The target is a bacterial L-rhamnose mutarotase, with the sequence: MIRRAFTMRLKDGAFDEYKDHHDTIAVKWPALVEEIEKCGIASISTFRSGNTLFLYSEIQDEGAWMRLWNSEVHRKWAELMEPLMFLTVDGIVDAGELTEIFHLETKAAG

The starting minibinder has 80 residues: SFVKKYIKEQKPILSKEGDEVVKRFAKIPASKLPIMVQLIVSALKASLESLKNPNLTDEESAEKLRFIGKDIVKLRRVLQ

The predicted pose of the binder on its target:
Amino acid sequence: MIRRAFTMRLKDGAFDEYKDHHDTIAVKWPALVEEIEKCGIASISTFRSGNTLFLYSEIQDEGAWMRLWNSEVHRKWAELMEPLMFLTVDGIVDAGELTEIFHLETKAAG
Amino acid sequence: SFVKKYIKEQKPILSKEGDEVVKRFAKIPASKLPIMVQLIVSALKASLESLKNPNLTDEESAEKLRFIGKDIVKLRRVLQ
Repeated sequence: MIRRAFTMRLKDGAFDEYKDHHDTIAVKWPALVEEIEKCGIASISTFRSGNTLFLYSEIQDEGAWMRLWNSEVHRKWAELMEPLMFLTVDGIVDAGELTEIFHLETKAAG
Repeated sequence: SFVKKYIKEQKPILSKEGDEVVKRFAKIPASKLPIMVQLIVSALKASLESLKNPNLTDEESAEKLRFIGKDIVKLRRVLQ
């Protein structure tokens, strides 16, 4: 399993709506959940510090996120999310990929 | 119909403009682009290719053209 992480920023005051969309995702966006699974994304966890978000994922292969992001259902999801996100001067969601600098597995995982 | 007229008028324009934008970004190493710019270029390339499918419904074609138009606007801002 491959690990991938990203960071992104919310607009001030956007967190409650952002969280509500995710909390209801399986009910309101079942096709998106199905597409996430189909693309080989095994798990997604999103963590928050203020307006900064940290997404951690486990994926089956290097292409999983690109396949999801190119899907029409994810494109519609991204349009729903965009008003909540902080944008660069070019009008693009301000997000970045994080570099893994350490990984430890112990007997406690097994 | 309005959808068919939209496709007839916009498809040749947006396909040409989209191909031009993709060509300009092909000259830039992907590693020098922010991740979200890389994603928009990839999405534009995929949308332009999928638009060639003869089995698309009018609704599917119109939706792809809408996404293509939005991507072109964002990517042109990046290129200035």

The site combines a helical stretch of the target with neighbouring loops and strand residues. The binder's second helix lies against a largely nonpolar surface that includes target Met66, Trp69 and Ile92, while its third helix faces the charged target residues Glu72, Arg75, Lys76, Glu79, Glu82 and Asp90. None of these binders has been made or assayed; all structures and binding outcomes are computed. Each design is compared with the parent sequence, the best one found up to that point.

The complex bearing Ile35Leu is predicted to be about as tight as that of the parent sequence. On the second helix, leucine keeps the contact with target Gly96 and reaches Phe6 and Glu97, but the backbone hydrogen bond between binder Ala43 and target Asn70 disappears. Gains and losses may cancel, and isoleucine stays.

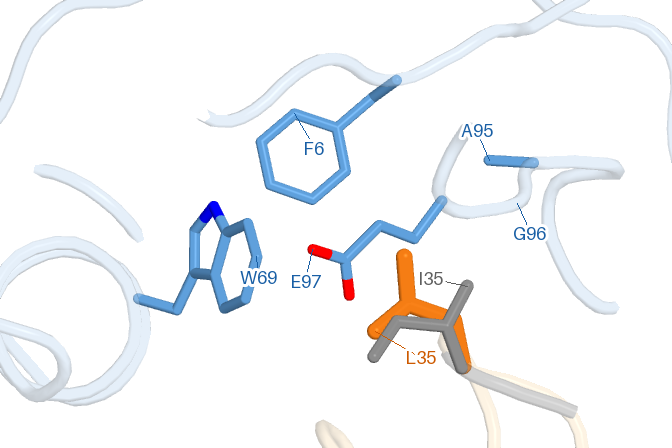
Ile35Leu near target Phe6, Gly96 and Glu97, with the old side chain gray, the new one orange and target residues blue. Only one of the repeated predictions is pictured each time, with dashes for its possible hydrogen bonds; a bond that most other predictions lack is treated as absent in the text.

The predicted outcome of Phe67Asn, on the third helix, is a loss of binding. The ring rests against target Arg75 and Glu79, whereas asparagine reaches only Arg75. Its new backbone hydrogen bond apparently cannot replace the broad aromatic surface.

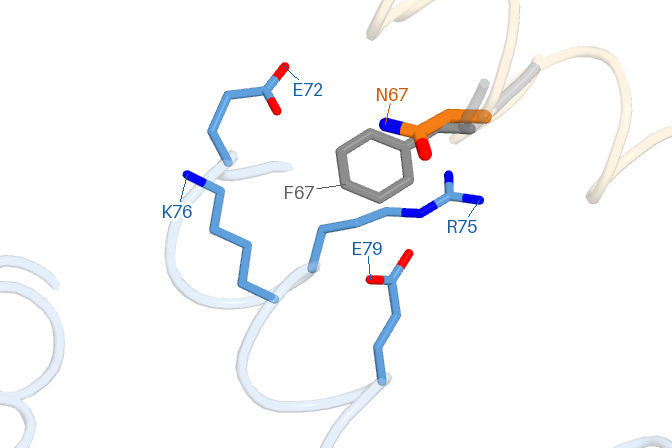
Phe67Asn beside target Arg75 and Glu79.

Modelled engagement of the target by the Ser42Thr variant is essentially unchanged. Threonine trades serine's hydrogen bond to target Asn70 for contact with Met66, suggesting that this bond is replaceable when the side chain remains small. The edit is not kept.

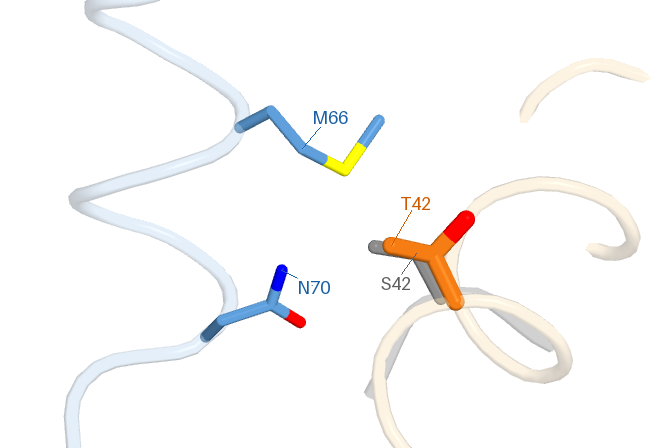
Ser42Thr beside target Met66 and Asn70.

The Met36Ala variant shows much the same predicted binding, and methionine is retained. It covers target Ile92, Val93 and Ala95, while alanine only grazes Ile92 and Val93. Either this packing contributes little, or a new salt bridge from binder Lys64 to target Glu72 compensates.

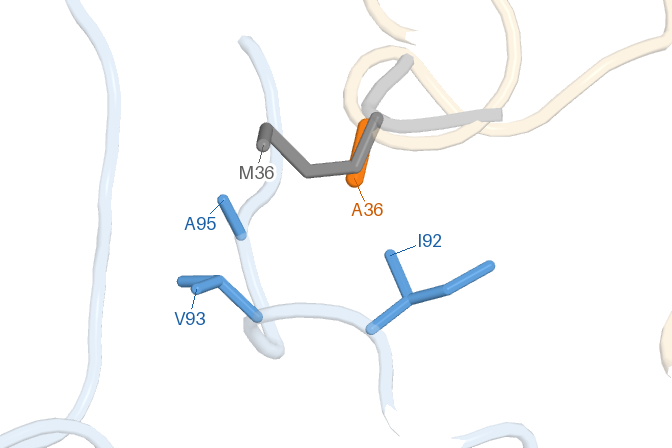
Met36Ala against target Ile92, Val93 and Ala95.

Given Val37Lys and Glu63Ser together, the binder is predicted to bind worse. Lys37 forms a salt bridge with target Asp90 and rests on Ile92, which valine scarcely reached. Ser63 replaces a like-charge approach to target Glu72 with a hydrogen bond, but gives up the salt bridge to Lys76. Neither edit can be blamed alone.

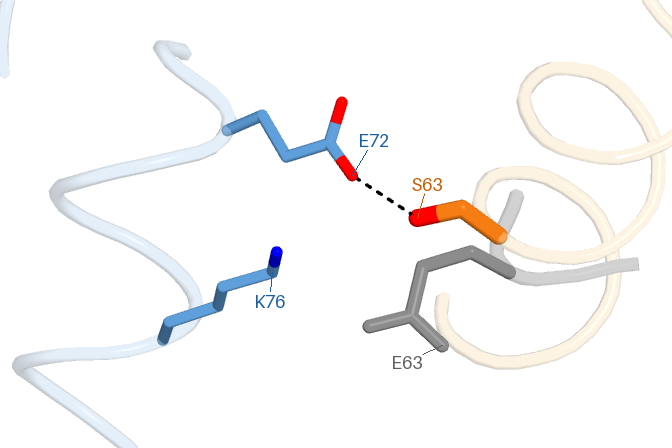
Glu63Ser with target Glu72 and Lys76.

The complex bearing Ile40Tyr is expected to be tighter than that of the parent sequence. Isoleucine, on the second helix, meets only target Ile92; tyrosine spans Ile92 and Trp69, and binder Met36 now reaches Trp69 too. The larger ring plausibly fills space between the target's helix and loop. This design becomes the parent sequence.

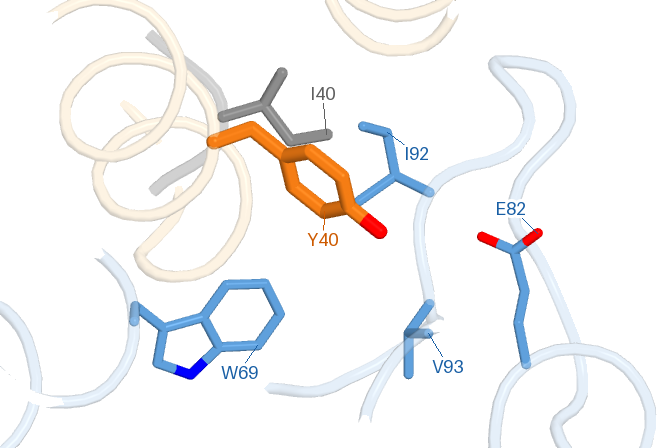
Ile40Tyr with target Trp69 and Ile92.

The computed outcome of Lys5Ala with Leu39Phe is a gain in binding, and both edits are carried forward. Position 5, on the first helix, has no lasting target contact in either form. Phe39 keeps leucine's contacts with target Met66 and Trp69 and adds Phe6 and Trp65. Such aromatic surroundings suit a ring, although this design cannot separate the two edits.

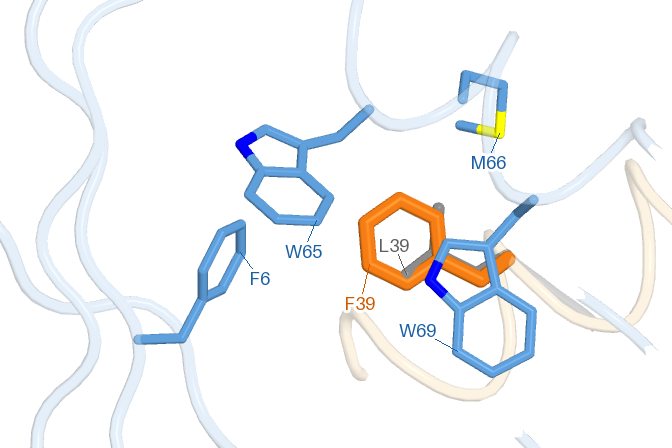
Leu39Phe among target Phe6, Trp65, Met66 and Trp69.

Engagement by the Phe39Ile variant is predicted to wane. Of the ring's partners, isoleucine retains only target Trp69, and binder Met36 and Tyr40 both lose that residue. Hydrophobicity alone seems insufficient when the side chain is shorter and branches near the backbone.

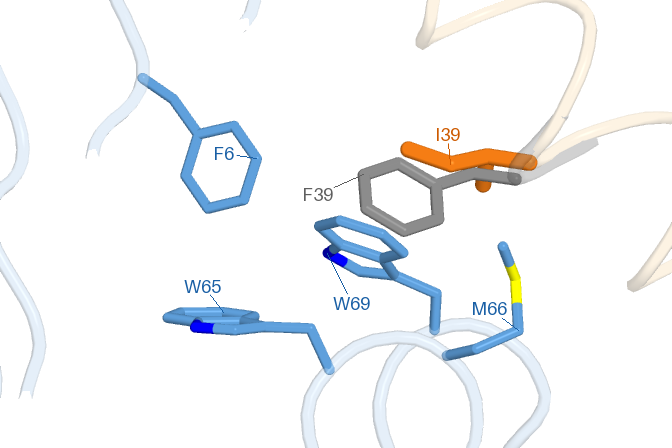
Phe39Ile among target Phe6, Trp65, Met66 and Trp69.

The Phe39Leu variant shows reduced predicted binding. Leucine holds target Met66 and Trp69 but falls short of Phe6 and Trp65. Because binder Ala5 remains, this reversal isolates position 39 and supports a benefit from phenylalanine itself.

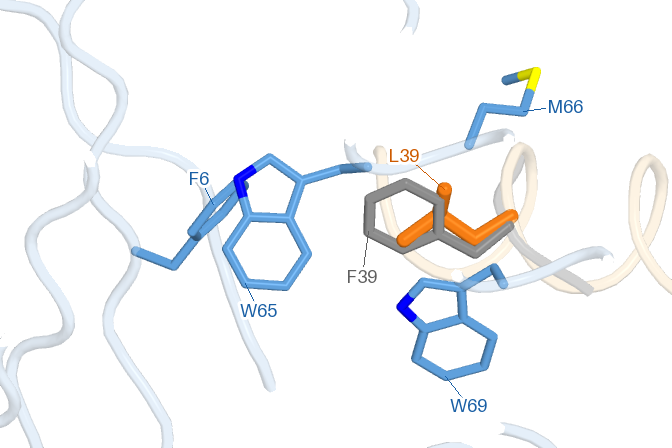
Phe39Leu with target Phe6, Trp65, Met66 and Trp69.

Given Tyr40Val and Lys74Tyr, the binder is expected to bind far worse. Val40 loses hold of target Trp69 and Ile92. Tyr74 still lies on target Ile92, but lacks lysine's salt bridge to Glu82 and hydrogen bond to the Gly91 backbone. Packing and polar contacts vanish together, so their shares are unknown.

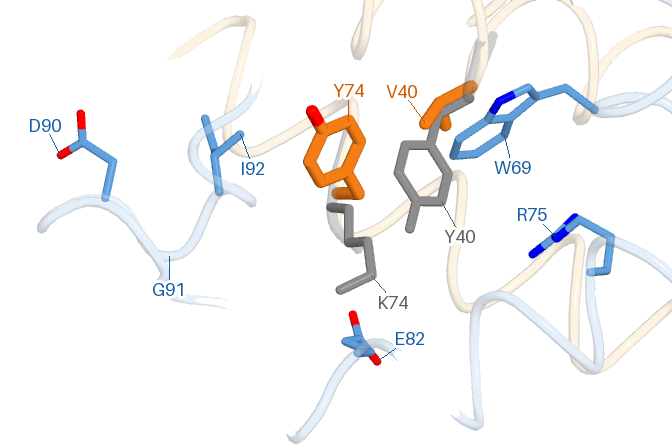
Tyr40Val and Lys74Tyr near target Trp69, Glu82, Gly91 and Ile92.

With Phe67Asn, now made in the current parent sequence, the complex is predicted to be looser. Asparagine keeps target Arg75 and hydrogen-bonds to Glu72, but abandons Lys76 and Glu79. These charged residues have nonpolar stems, which a phenyl ring probably covers better than a small amide does.

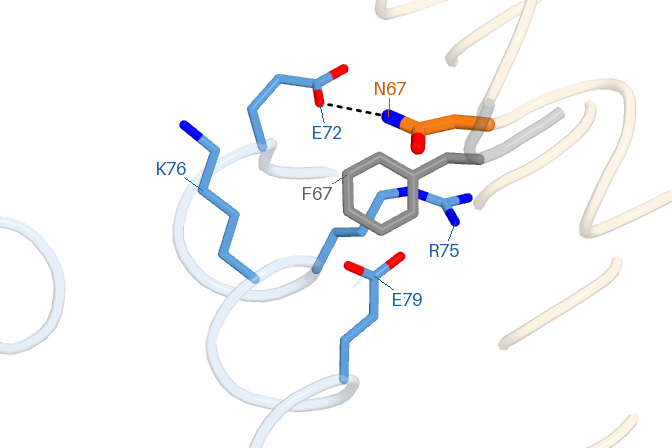
Phe67Asn facing target Glu72, Arg75, Lys76 and Glu79.

The expected outcome of Arg77Trp, late in the third helix, is a large loss of binding. Arginine lies against target Asp90, which tryptophan only brushes, and binder Met36 loses target Trp69 and Ile92. A rigid, uncharged ring may fit this acidic loop poorly and shift the binder.

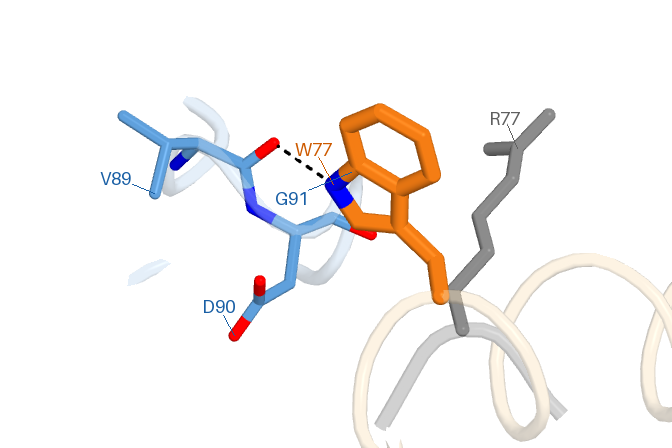
Arg77Trp beside target Val89, Asp90 and Gly91.

Predicted engagement falls sharply with Arg66Asn and Phe67Gln. Asn66 loses arginine's salt bridge to target Glu79, while Gln67 keeps Arg75 but leaves Lys76 and Glu79. Both edits thus withdraw from the same glutamate, and their effects cannot be separated.

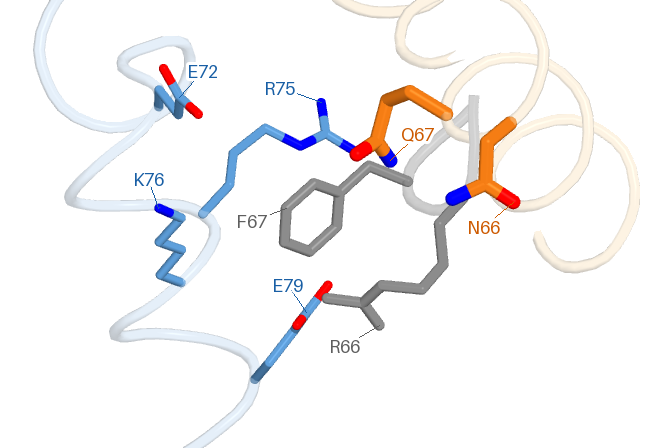
Arg66Asn and Phe67Gln facing target Arg75, Lys76 and Glu79.

The Ser42Leu variant shows greatly reduced computed binding. Leucine keeps contact with target Met66 but cannot hydrogen-bond to Asn70. Since threonine lost that bond harmlessly in an earlier parent sequence, bulk is the likelier cause. Consistent with this, binder Phe39 parts from target Phe6 and Trp65, and binder Tyr40 from target Trp69.

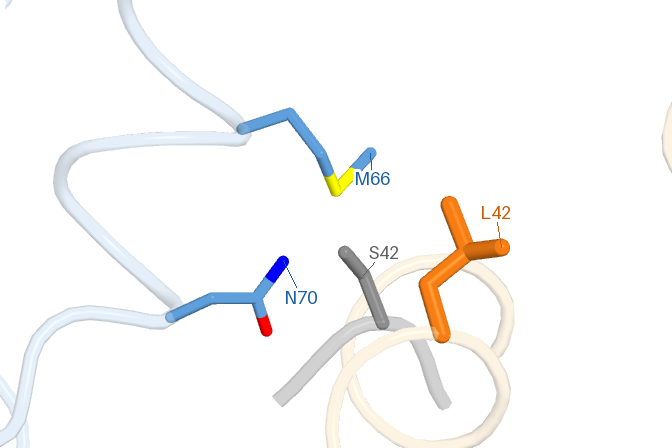
Ser42Leu beside target Met66 and Asn70.

Given Ile35Asn and Asp71Gln, the binder is predicted to bind much more weakly. In the parent sequence, Ile35 rests on target Gly96 and Glu97, and binder Asp71 forms a salt bridge with target Arg75. The edited binder cannot be placed reliably on the target, so no new contacts explain the result.

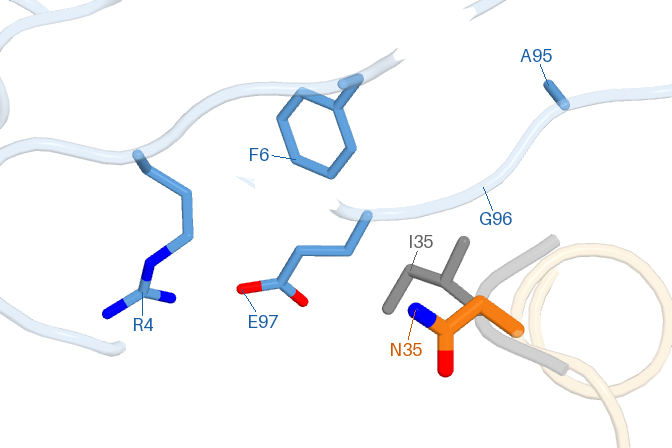
Ile35Asn near target Phe6, Gly96 and Glu97.

The complex bearing Arg77Lys is expected to be about as tight as before, and arginine stays. Lysine preserves the contact with target Asp90. Set beside the tryptophan result, this suggests that either flexible, positive side chain suits the loop.

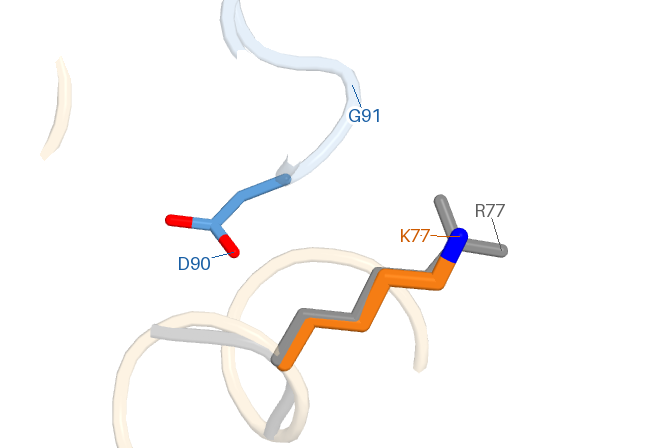
Arg77Lys beside target Asp90 and Gly91.

The predicted outcome of Ser47Arg is a gain in binding, and the edit joins the parent sequence. Serine, on the second helix, hardly reaches target Arg75. Arginine lies along both Arg75 and Glu72 and forms a salt bridge with the latter, which apparently outweighs the nearby like charge.

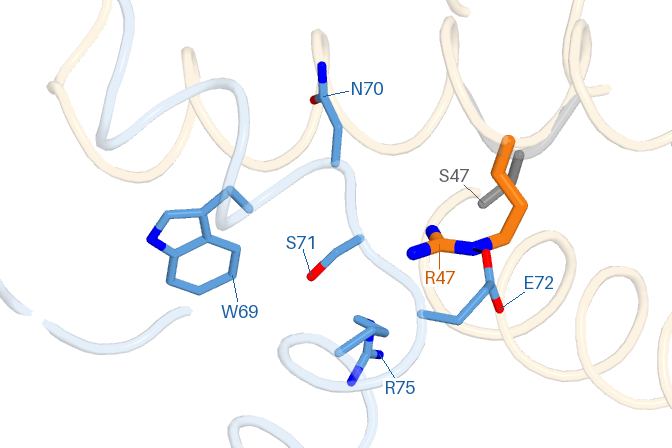
Ser47Arg with target Glu72 and Arg75.

Modelled engagement by the Ala43Met variant drops steeply. Methionine reaches target Trp69, but alanine's backbone hydrogen bond to Asn70 is lost, and binder Phe39 leaves target Phe6 and Trp65. The longer side chain may wedge the surfaces apart.

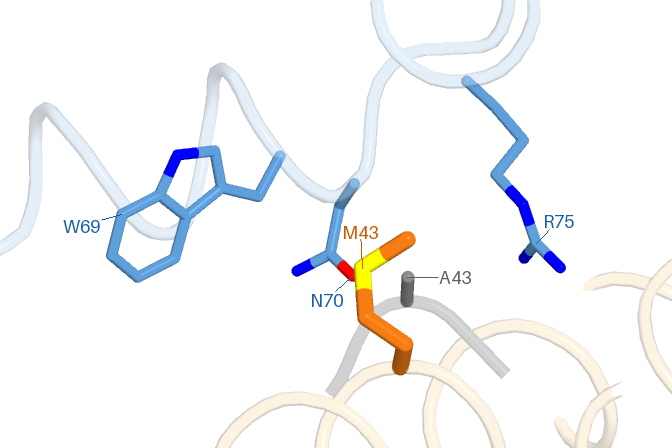
Ala43Met near target Trp69, Asn70 and Arg75.

The Ala43Tyr variant shows far weaker predicted binding. Tyrosine touches target Asn70 and Arg75 and hydrogen-bonds to Glu72, yet the backbone bond is gone and binder Phe39 again loses target Phe6 and Trp65. Two chemically different replacements cause similar disruption, which points to size.

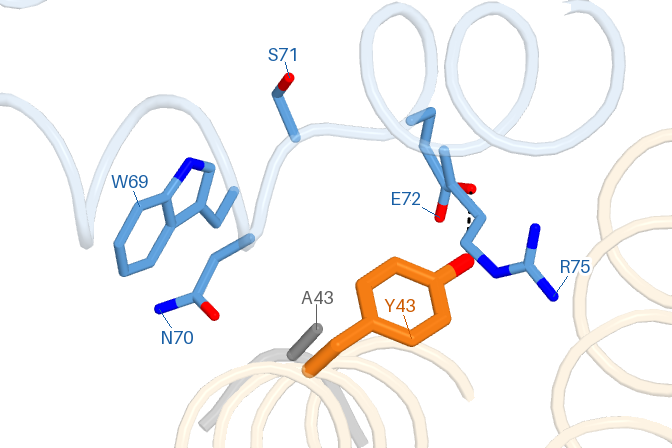
Ala43Tyr near target Asn70, Glu72 and Arg75.

The best design overall carries Lys5Ala, Leu39Phe, Ile40Tyr and Ser47Arg. Its interface is modelled with confidence, and it is predicted to bind far better than the starting binder. Its sequence is: SFVKAYIKEQKPILSKEGDEVVKRFAKIPASKLPIMVQFYVSALKARLESLKNPNLTDEESAEKLRFIGKDIVKLRRVLQ

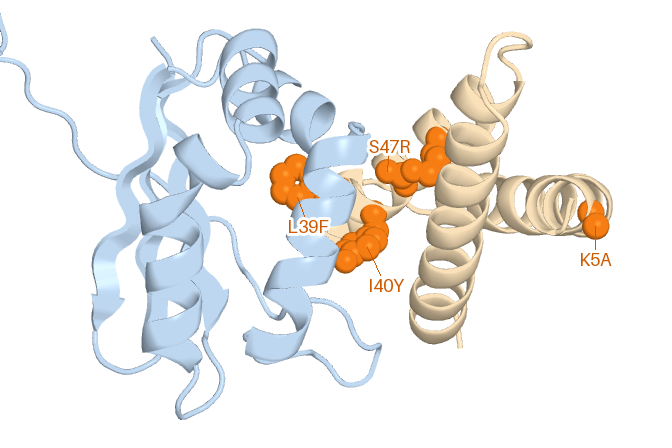
The final complex, with the target pale blue, the binder pale orange and the side chains that differ from the start as orange spheres.

Against this target, the predictions favor aromatic side chains on the binder's second helix: phenylalanine at 39 among target Phe6, Trp65, Met66 and Trp69, and tyrosine at 40 across target Trp69 and Ile92. They favor small residues at 42 and 43, where bulk appears to unseat Phe39, and arginine at 47 to reach target Glu72. Leucine at 35 and alanine at 36 appear tolerated, at least in the starting binder.

On the third helix, the predictions favor phenylalanine over a small amide at 67, and arginine or lysine over tryptophan at 77. They also support keeping the salt bridges from binder Glu63, Arg66, Asp71 and Lys74 to target Lys76, Glu79, Arg75 and Glu82, respectively, although these positions were changed only in paired edits. Above all, they argue against gaining a local contact at the cost of the aromatic packing around target Trp69.